Interviewer: The target is LptC, the LPS export ABC transporter periplasmic protein from Sphingobacteriaceae.

Target sequence: MGLTIAVAACSFLSSCENDLKEVEKVAAKGQSAQVDKSIGVEVIYSDSAVVKAKVLTPVLNYYKTVTPYYEMPKGTTVIFFDQNQKESSRITSDYAIMHEKSRIVEMRKNVVGTSVKGDVFKSDELIWDPKRPYPIYSTKLVTVTQPNGNVIFGNGFSSDENFKHWELSDATGNFPSNSGLIE

Starting minibinder: MTAIEQLRRLIEDKRAGRIDFGIKIRRYDDGAIVEVKVIEDIDDDGDVEVRSVYNFFLDEEAFEEFFELLR

Predicted starting complex, target first:
């Protein structure tokens, strides 16, 4: 049933040869994967009819497993809005996973956060957990670049969604971090 | 001596190998708090003995200058 729907939807949603090949490939594999695939997805997060964030992704895969989750294998853009409905920050990545129950979004690969002040936060991973007081965090190295090009980096990053209040541990620049024992 | 002048001296001392320290930054709207923990020793178990902890309260201009010190 889902395989038939996926073939028909892809055939009608796409008029290019590449989309037909992808639909045919999935159909030829039959039931080897439990994946609900959606194309060109926008998820709007609202609170009391006020838009707080938008999650944009070209591909959204839903895996209905014991612990259901969404996969964004072609990356995502997450846009945060202030109380005046103006963009306050955004995060882009080449890959993401969103957990259905916890609503935690793990953004991975070429992760770039940008504040309205023009500060740029780069990492291999940023995690958005809306239940945390500082919802954006990483245990990976985070690089902070100011608009003038000055750069610092460190570990133990946490931030609000706007990248206005943040903390960075083990911060360093053009000198060795803690002790010269490990270069 | 200003916060930036003290930070500059600490960074110069680290670059010269005279001291070692870790930095933690807490960013706020109008500035930042820069914490510097100067390391006295690391024992055989890898535990860090801290000699001094400095907390520098930087306004926006000073925080921008701090980034330049780290270059």
């Amino acid at each position: 049933m889902g395989l038939t729907i996926a073939v028909a939807a892809c055939s009608f949603l796409s008029s290019c040869e590449n989309d037909l090949k992808e639909v045919e490939k999935v159909a030829a594999k039959g039931q080897s994967a439990q994946v609900d695939k959606s194309i060109g997805v926008e998820v709007i997060y609202s609170d009391s009819a006020v838009v707080k964030a938008k999650v944009l992704t070209p591909v959204l895969n839903y895996y209905k497993t014991v612990t259901p989750y969404y996969e964004m294998p072609k990356g995502t853009t997450v846009i945060f809005f202030d109380q005046n409905q103006k963009e306050s920050s955004r995060i882009t990545s080449d890959y993401a996973i969103m957990h259905e129950k916890s609503r935690i979004v793990e953004m991975r690969k070429n992760v770039v956060g940008t504040s309205v002040k023009g500060d740029v936060f780069k990492s291999d991973e940023l995690i958005w957990d809306p239940k945390r007081p500082y919802p954006i965090y990483s245990t990976k190295l985070v690089t902070v670049t100011q608009p003038n090009g000055n750069v610092i980096f460190g570990n133990g990053f946490s931030s609000d969604e706007n990248f206005k209040h943040w903390e960075l541990s083990d911060a360093t620049g053009n000198f060795p971090s803690n002790s010269g024992l490990i270069e | 001596m200003t916060a930036i002048e003290q930070l500059r001296r600490l960074i110069e001392d680290k670059r010269a190998g005279r001291i070692d320290f870790g930095i933690k930054i807490r960013r706020y709207d109008d500035g930042a708090i820069v914490e510097v923990k100067v390391i006295e020793d690391i024992d055989d178990d890898g535990d860090v003995e801290v000699r001094s902890v400095y907390n520098f309260f930087l306004d926006e201009e000073a925080f921008e200058e701090f980034f330049e010190l780290l270059r």

Designer: All structures and changes in binding here are computed predictions, with no measurement to confirm them.

Interviewer: The binder's Phe21 rests on target Phe175, Arg27 lies against target Trp166 near Lys117, and Tyr28 grazes target Lys164 and His165. Phe21→Leu, Arg27→Gly and Tyr28→Glu: good idea or bad idea for binding?

Designer: Bad idea; predicted binding drops sharply. No reliable pose emerges. Glycine may loosen the binder's first strand, which pairs with the target's backbone, but any of the three could be responsible.

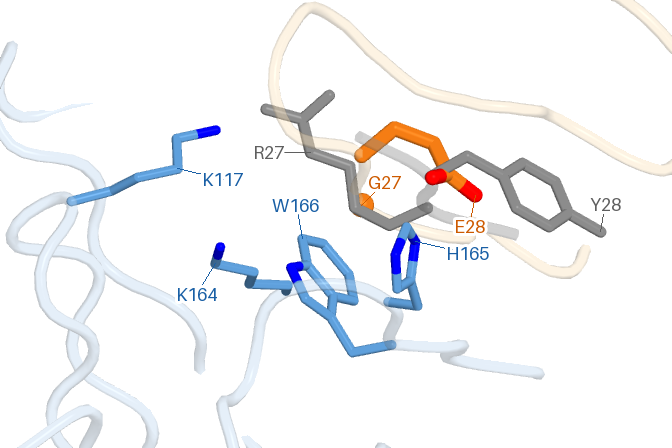
Arg27→Gly and Tyr28→Glu, with old side chains gray, new ones orange, and target Lys117, Lys164, His165 and Trp166 blue. Throughout, dashed lines are the polar contacts of just the one model drawn; the description keeps to bonds found in a majority of the models.

Interviewer: Arg27→Ala changes that same arginine, and Lys37→Asp a second-strand residue without steady target contact. Is this variant worse at binding than the running best?

Designer: No, it's predicted to be better, and both substitutions carry forward. Ala27 keeps the packing and backbone hydrogen bond with target Trp166, while binder Glu60 gains a salt bridge to target Lys117. Removing a positive charge beside that lysine probably helps, though Asp37 may contribute.

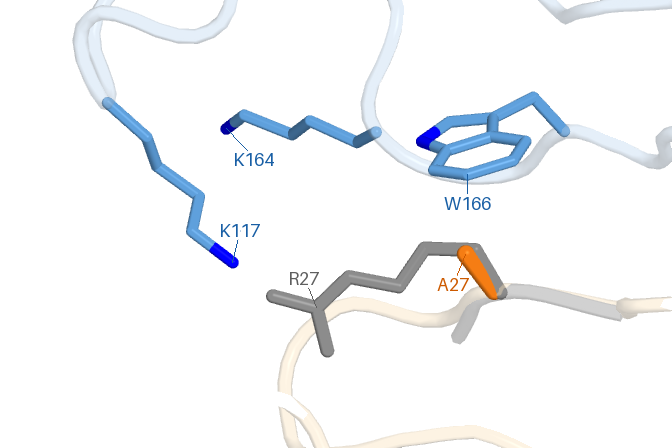
Arg27→Ala beside target Lys117, Lys164 and Trp166.

Interviewer: In the binder's helices, Lys14 touches target Phe175, and Phe67 covers target Val144, Gln146, Asn150 and Ile152. In which direction do Lys14→Leu and Phe67→Thr push binding?

Designer: Downward, in the prediction. Leu14 has no steady contact, while Thr67 hydrogen-bonds to target Gln146 and Asn150 and still meets Ile152. The cost may be the lost Phe175 contact or a hydroxyl beside hydrophobic Ile152.

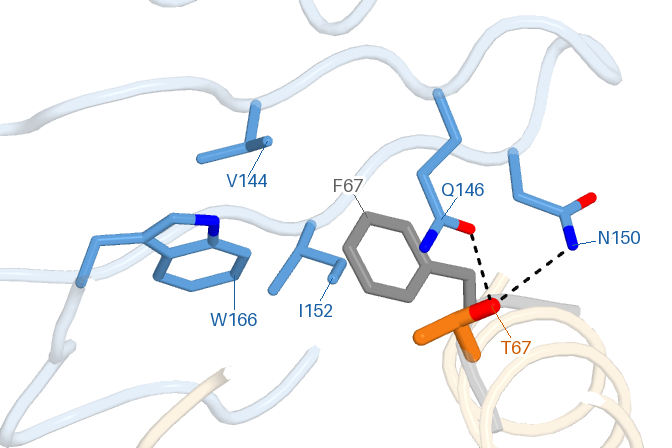
Phe67→Thr among target Val144, Gln146, Asn150 and Ile152.

Interviewer: Phe67→Ile alters the same patch, and Asp29→Lys a binder loop residue resting on target Lys164. Is that variant an improvement?

Designer: No, a large predicted regression, with no dependable pose. Lys29 might repel the target's lysine, but its effect can't be separated from the isoleucine's.

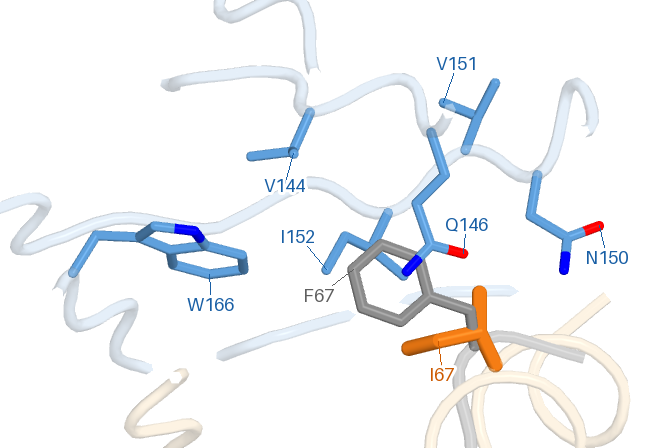
Phe67→Ile near target Gln146, Asn150 and Ile152.

Interviewer: So if I introduce only Phe67→Val over that patch, does binding go down?

Designer: No, predicted binding goes up, making this the running best. Val67 keeps to target Asn150 and Ile152, and binder Ile25 now reaches Ile152 too. A small nonpolar residue may let the binder settle better. Binder Phe63 and Leu70 lose the same contacts as in the threonine variant, so those losses alone don't explain its decline.

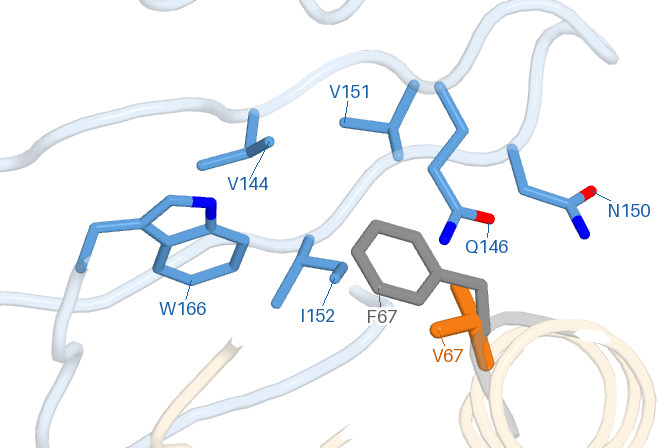
Phe67→Val with target Val144, Asn150 and Ile152.

Interviewer: Binder Lys24 forms a salt bridge with target Glu167, Tyr28 now leans on target His165, and Phe63 only brushes the target. Are Lys24→Leu, Tyr28→Trp and Phe63→Ser a good idea?

Designer: A bad one; computed binding falls steeply, and the binder's placement is uncertain. Leucine can't form the salt bridge, and losing Phe63 might weaken the binder's own core.

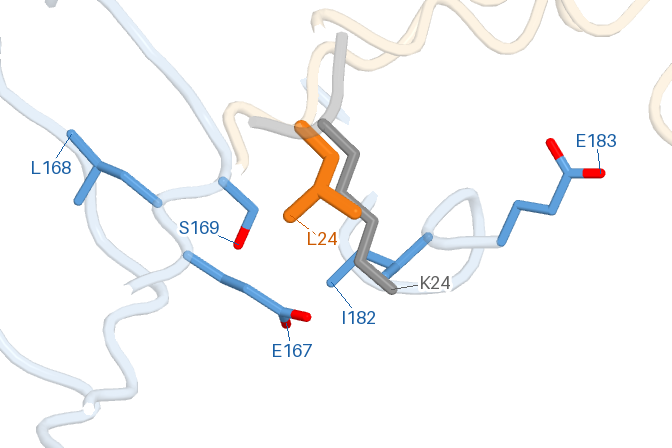
Lys24→Leu beside target Glu167, Leu168 and Ser169.

Interviewer: Take Lys24→Leu with Ile25→Leu and Arg71→Thr instead. Ile25 nestles against target Ile152, Trp166 and Ala171, and the terminal Arg71 hydrogen-bonds to target Asn150. Is this worse than the running best?

Designer: Yes, it's predicted to be worse. Leu24 touches target Glu167 and Ser169 without a salt bridge, Leu25 misses Ala171, and Thr71 loses the Asn150 bond. Each loss could contribute.

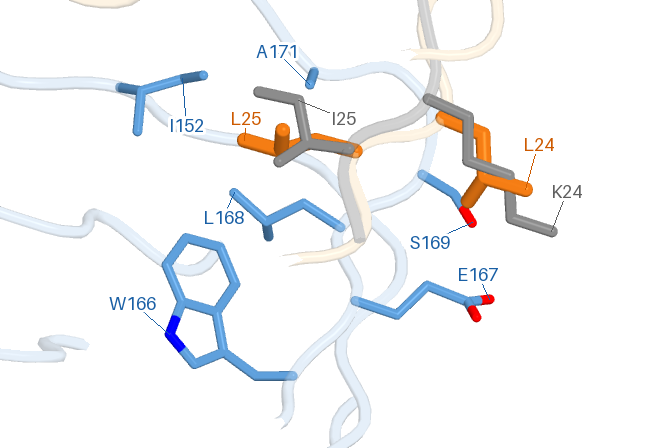
Ile25→Leu and Lys24→Leu with target Ile152, Trp166, Glu167 and Ala171.

Interviewer: Binder Ile23 pairs with the backbone of target Asp170 and Ala171, Leu70 touches target Thr172, and Phe63 remains peripheral. Which way do Ile23→His, Phe63→Ser and Leu70→Asn push binding?

Designer: Far downward, as modelled, with no trustworthy pose. Turning three hydrophobic residues polar may undermine both fold and interface.

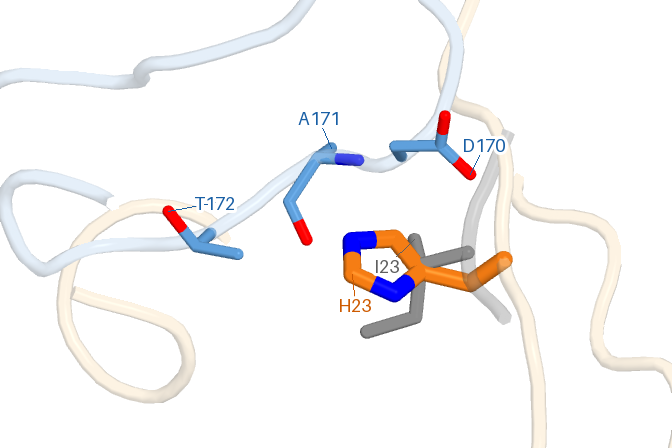
Ile23→His, overlaid on the earlier design's pose, near target Asp170, Ala171 and Thr172.

Interviewer: Arg26, on the binder's first strand, lies against target Glu167. Does Arg26→Thr improve binding?

Designer: No, it's a large computed regression. Thr26 still touches Glu167, and contacts are even gained elsewhere, so they don't explain it. Perhaps arginine's positive charge matters beside the glutamate.

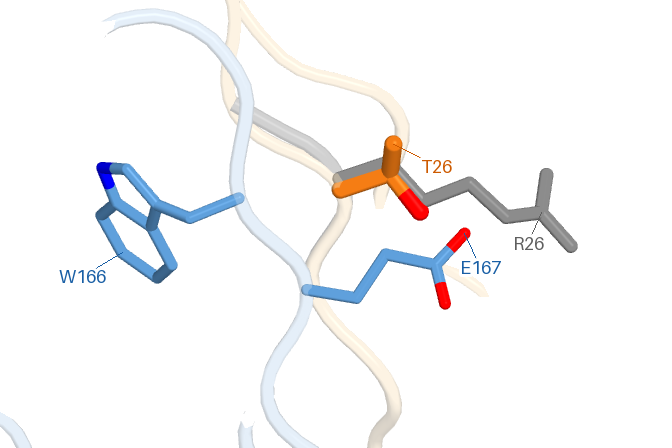
Arg26→Thr beside target Trp166 and Glu167.

Interviewer: If I introduce Arg26→Trp and Tyr28→Phe, where the binder meets target Glu167 and His165, does binding go down?

Designer: Yes, it's predicted to drop a long way. Both contacts persist, and Trp26 even hydrogen-bonds to Glu167. Losing arginine's charge again fits, although Tyr28's hydroxyl goes too.

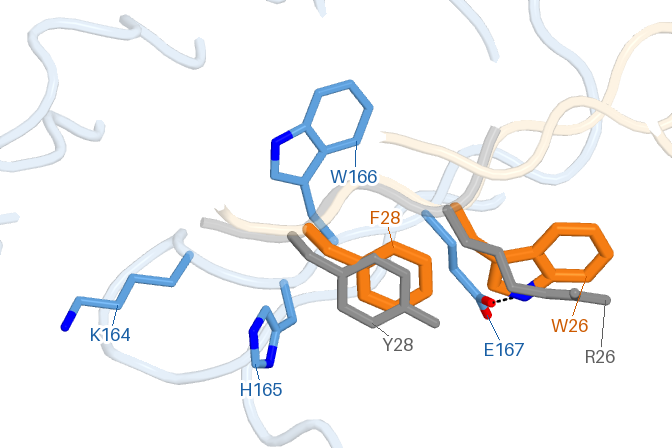
Tyr28→Phe and Arg26→Trp along target Lys164, His165, Trp166 and Glu167.

Interviewer: Lys24→Ala, Tyr28→Ala and Leu70→Glu replace the partners of target Glu167, His165 and Thr172. Good idea or bad?

Designer: Bad; expected affinity falls heavily, and no clear bound arrangement appears. Stripping two side chains from the pairing strand may hurt, as may the charge replacing leucine.

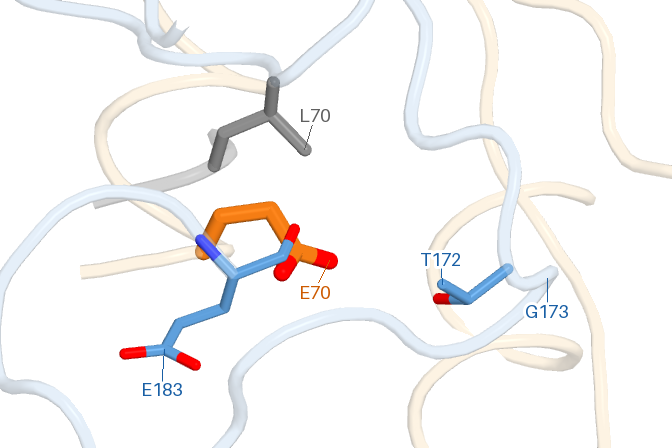
Leu70→Glu near target Thr172, Gly173 and Glu183.

Interviewer: Binder Ile23 sits on target Ala171, and Arg71 bonds to target Asn150. Is a variant with Ile23→Phe and Arg71→Tyr worse than the running best?

Designer: Yes, far worse by prediction. Phe23 packs against target Phe175 instead and loses its backbone bond to Asp170, while Tyr71 shifts to target Val151. The ring at 23 may be too bulky, though neither substitution is isolated.

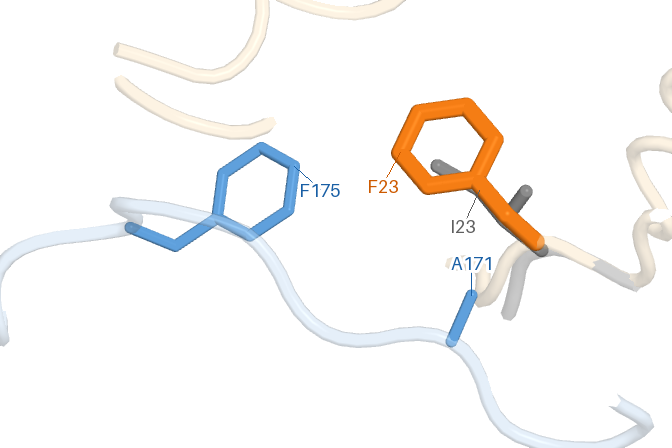
Ile23→Phe with target Ala171 and Phe175.

Interviewer: Binder Ala27 touches target Trp166, and Leu70 target Thr172. In which direction do Ala27→Tyr and Leu70→His push binding?

Designer: Steeply downward, in the prediction. Tyr27 reaches target Gln146 and His70 meets target Phe175, but binder Ile25 loses target Ile152. The tyrosine may crowd the strand out of position; the histidine could also matter.

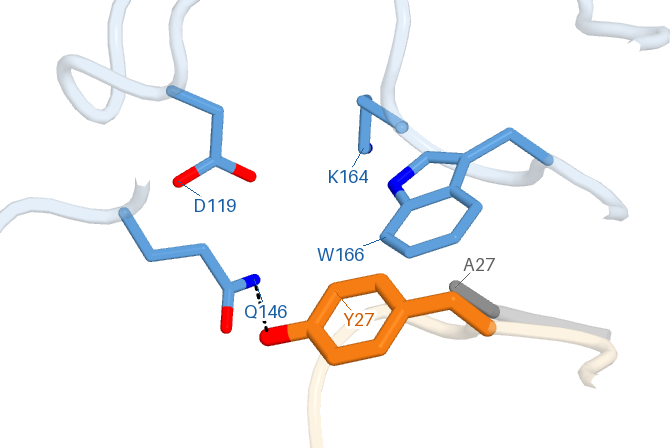
Ala27→Tyr among target Asp119, Gln146, Lys164 and Trp166.

Interviewer: Lys24→His, Asp29→Lys and Arg71→Asn change the partners of target Glu167, Lys164 and Asn150. Is that an improvement?

Designer: No, a predicted regression. His24 hydrogen-bonds to target Leu168 and Ser169, Asn71 bonds to target Val151's backbone, and Lys29 makes only glancing contact. The new bonds probably don't offset a lost salt bridge and a positive charge near the target's lysines.

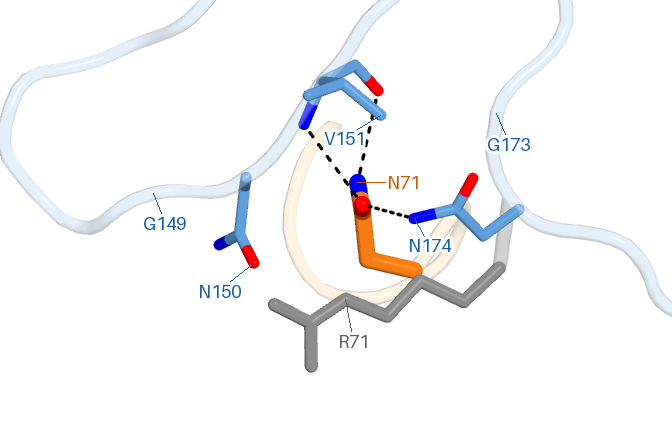
Arg71→Asn near target Asn150, Val151 and Asn174.

Interviewer: Binder Ile25 sits among target Ile152, Trp166 and Ala171, and Glu60 pairs with target Lys117. If I introduce Ile25→Phe and Glu60→Leu, does binding go down?

Designer: Yes, modelled binding plunges, and the pose is unresolved. Phenylalanine may overfill that hydrophobic site, and leucine can't form the salt bridge.

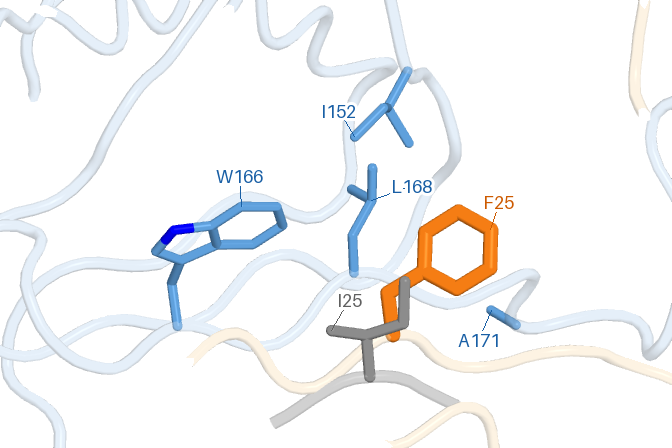
Ile25→Phe among target Ile152, Trp166, Leu168 and Ala171.

Interviewer: Binder Asp20, in a loop, has no steady contact, Glu64 in the second helix skims target Asn148 and Asn150, and Arg71 bonds to Asn150. Asp20→Asn, Glu64→Gln and Arg71→Gln: good idea or bad?

Designer: Good idea; predicted affinity rises, and all three are kept. Gln64 hydrogen-bonds to target Gln146. Gln71 rests on target Asn150, bonds to Val151's backbone and, through its own backbone, to Asn174. Asn20 stays unengaged. Neutral amides seem to suit this polar surface, though the credit can't be divided.

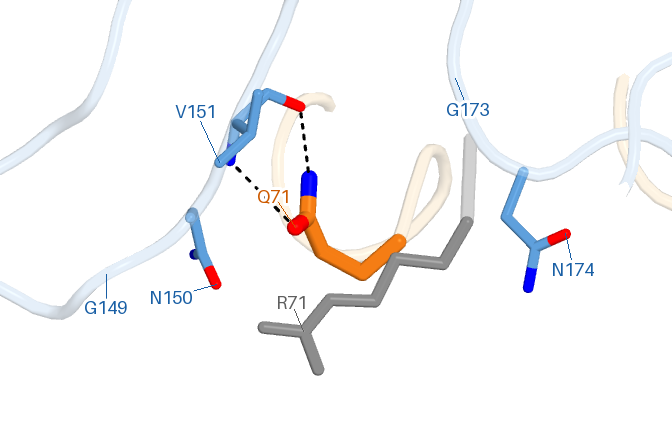
Arg71→Gln beside target Asn150, Val151 and Asn174.

Interviewer: Arg15, in the binder's first helix, bonds to target Asn174's backbone, and Glu60 now only grazes target Lys117. Is a variant with Arg15→Lys and Glu60→Pro worse?

Designer: No, predicted binding is comparable, so the running best stays. Lys15 settles on target Phe175, and Pro60 has no steady contact. One contact may replace another, and proline seems tolerated despite its tendency to disrupt helices.

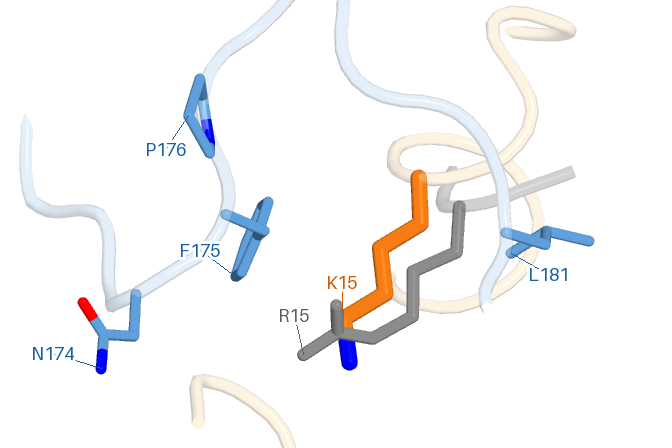
Arg15→Lys near target Asn174, Phe175 and Pro176.

Interviewer: Binder strand residues Gly22 and Ser52 lack steady contacts, and Asp29 now just brushes target Lys117, Lys164 and His165. Which way do Gly22→Lys, Asp29→Glu and Ser52→Glu push binding?

Designer: Upward, as computed, and they carry forward. Glu29 forms a salt bridge with target Lys164, Lys22 grazes target Asp170, and Glu52 has no steady contact. Binder Phe21 regains target Phe175, while Ile23 loses its bond to Asp170. Glutamate's longer reach plausibly helps, but it isn't tested alone.

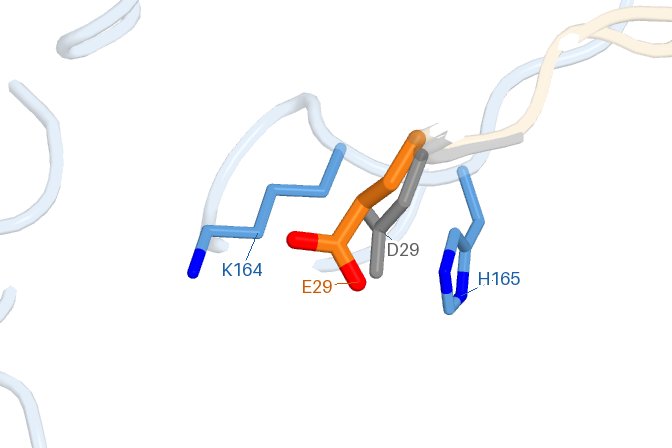
Asp29→Glu beside target Lys164 and His165.

Interviewer: Which design is best overall?

Designer: That variant, predicted to bind far better than the start, with a confidently modelled interface. It carries Asp20→Asn, Gly22→Lys, Arg27→Ala, Asp29→Glu, Lys37→Asp, Ser52→Glu, Glu64→Gln, Phe67→Val and Arg71→Gln.

Final sequence: MTAIEQLRRLIEDKRAGRINFKIKIRAYEDGAIVEVDVIEDIDDDGDVEVREVYNFFLDEEAFQEFVELLQ

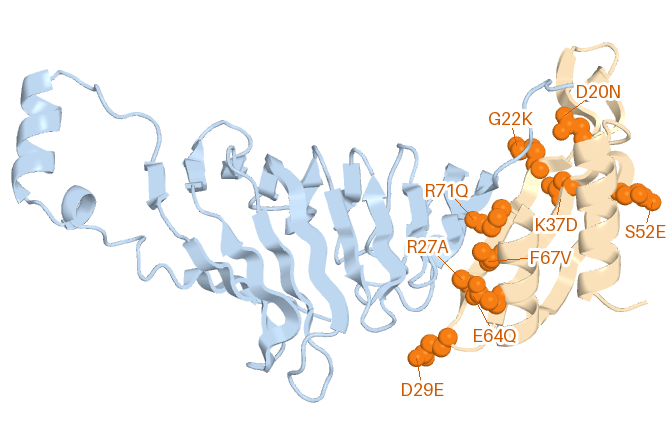
The final complex, with the target pale blue, the binder pale orange and side chains that differ from the start as orange spheres.

Interviewer: What does this target want from a binder?

Designer: The predictions favor a strand paired with the backbone of target Trp166, Leu168 and Ala171. On the binder, that means isoleucines at 23 and 25 for the hydrophobic surface, a small residue at 27, positive Lys24 and Arg26 beside target Glu167, Tyr28 on target His165, and glutamate at 29 for target Lys164.

Around the strand, they favor small, nonpolar Val67 over target Ile152, glutamines at 64 and 71 for hydrogen bonding, and Lys14, Phe21 and Leu70 against target Phe175.

They disfavor variants that put rings at binder positions 23, 25 or 27, lysine at 29 or polar residues at 70, or that remove the charge at 24 or 26. Only Phe67→Val and Arg26→Thr appear alone, so the other preferences are inferred from combined substitutions and modelled contacts.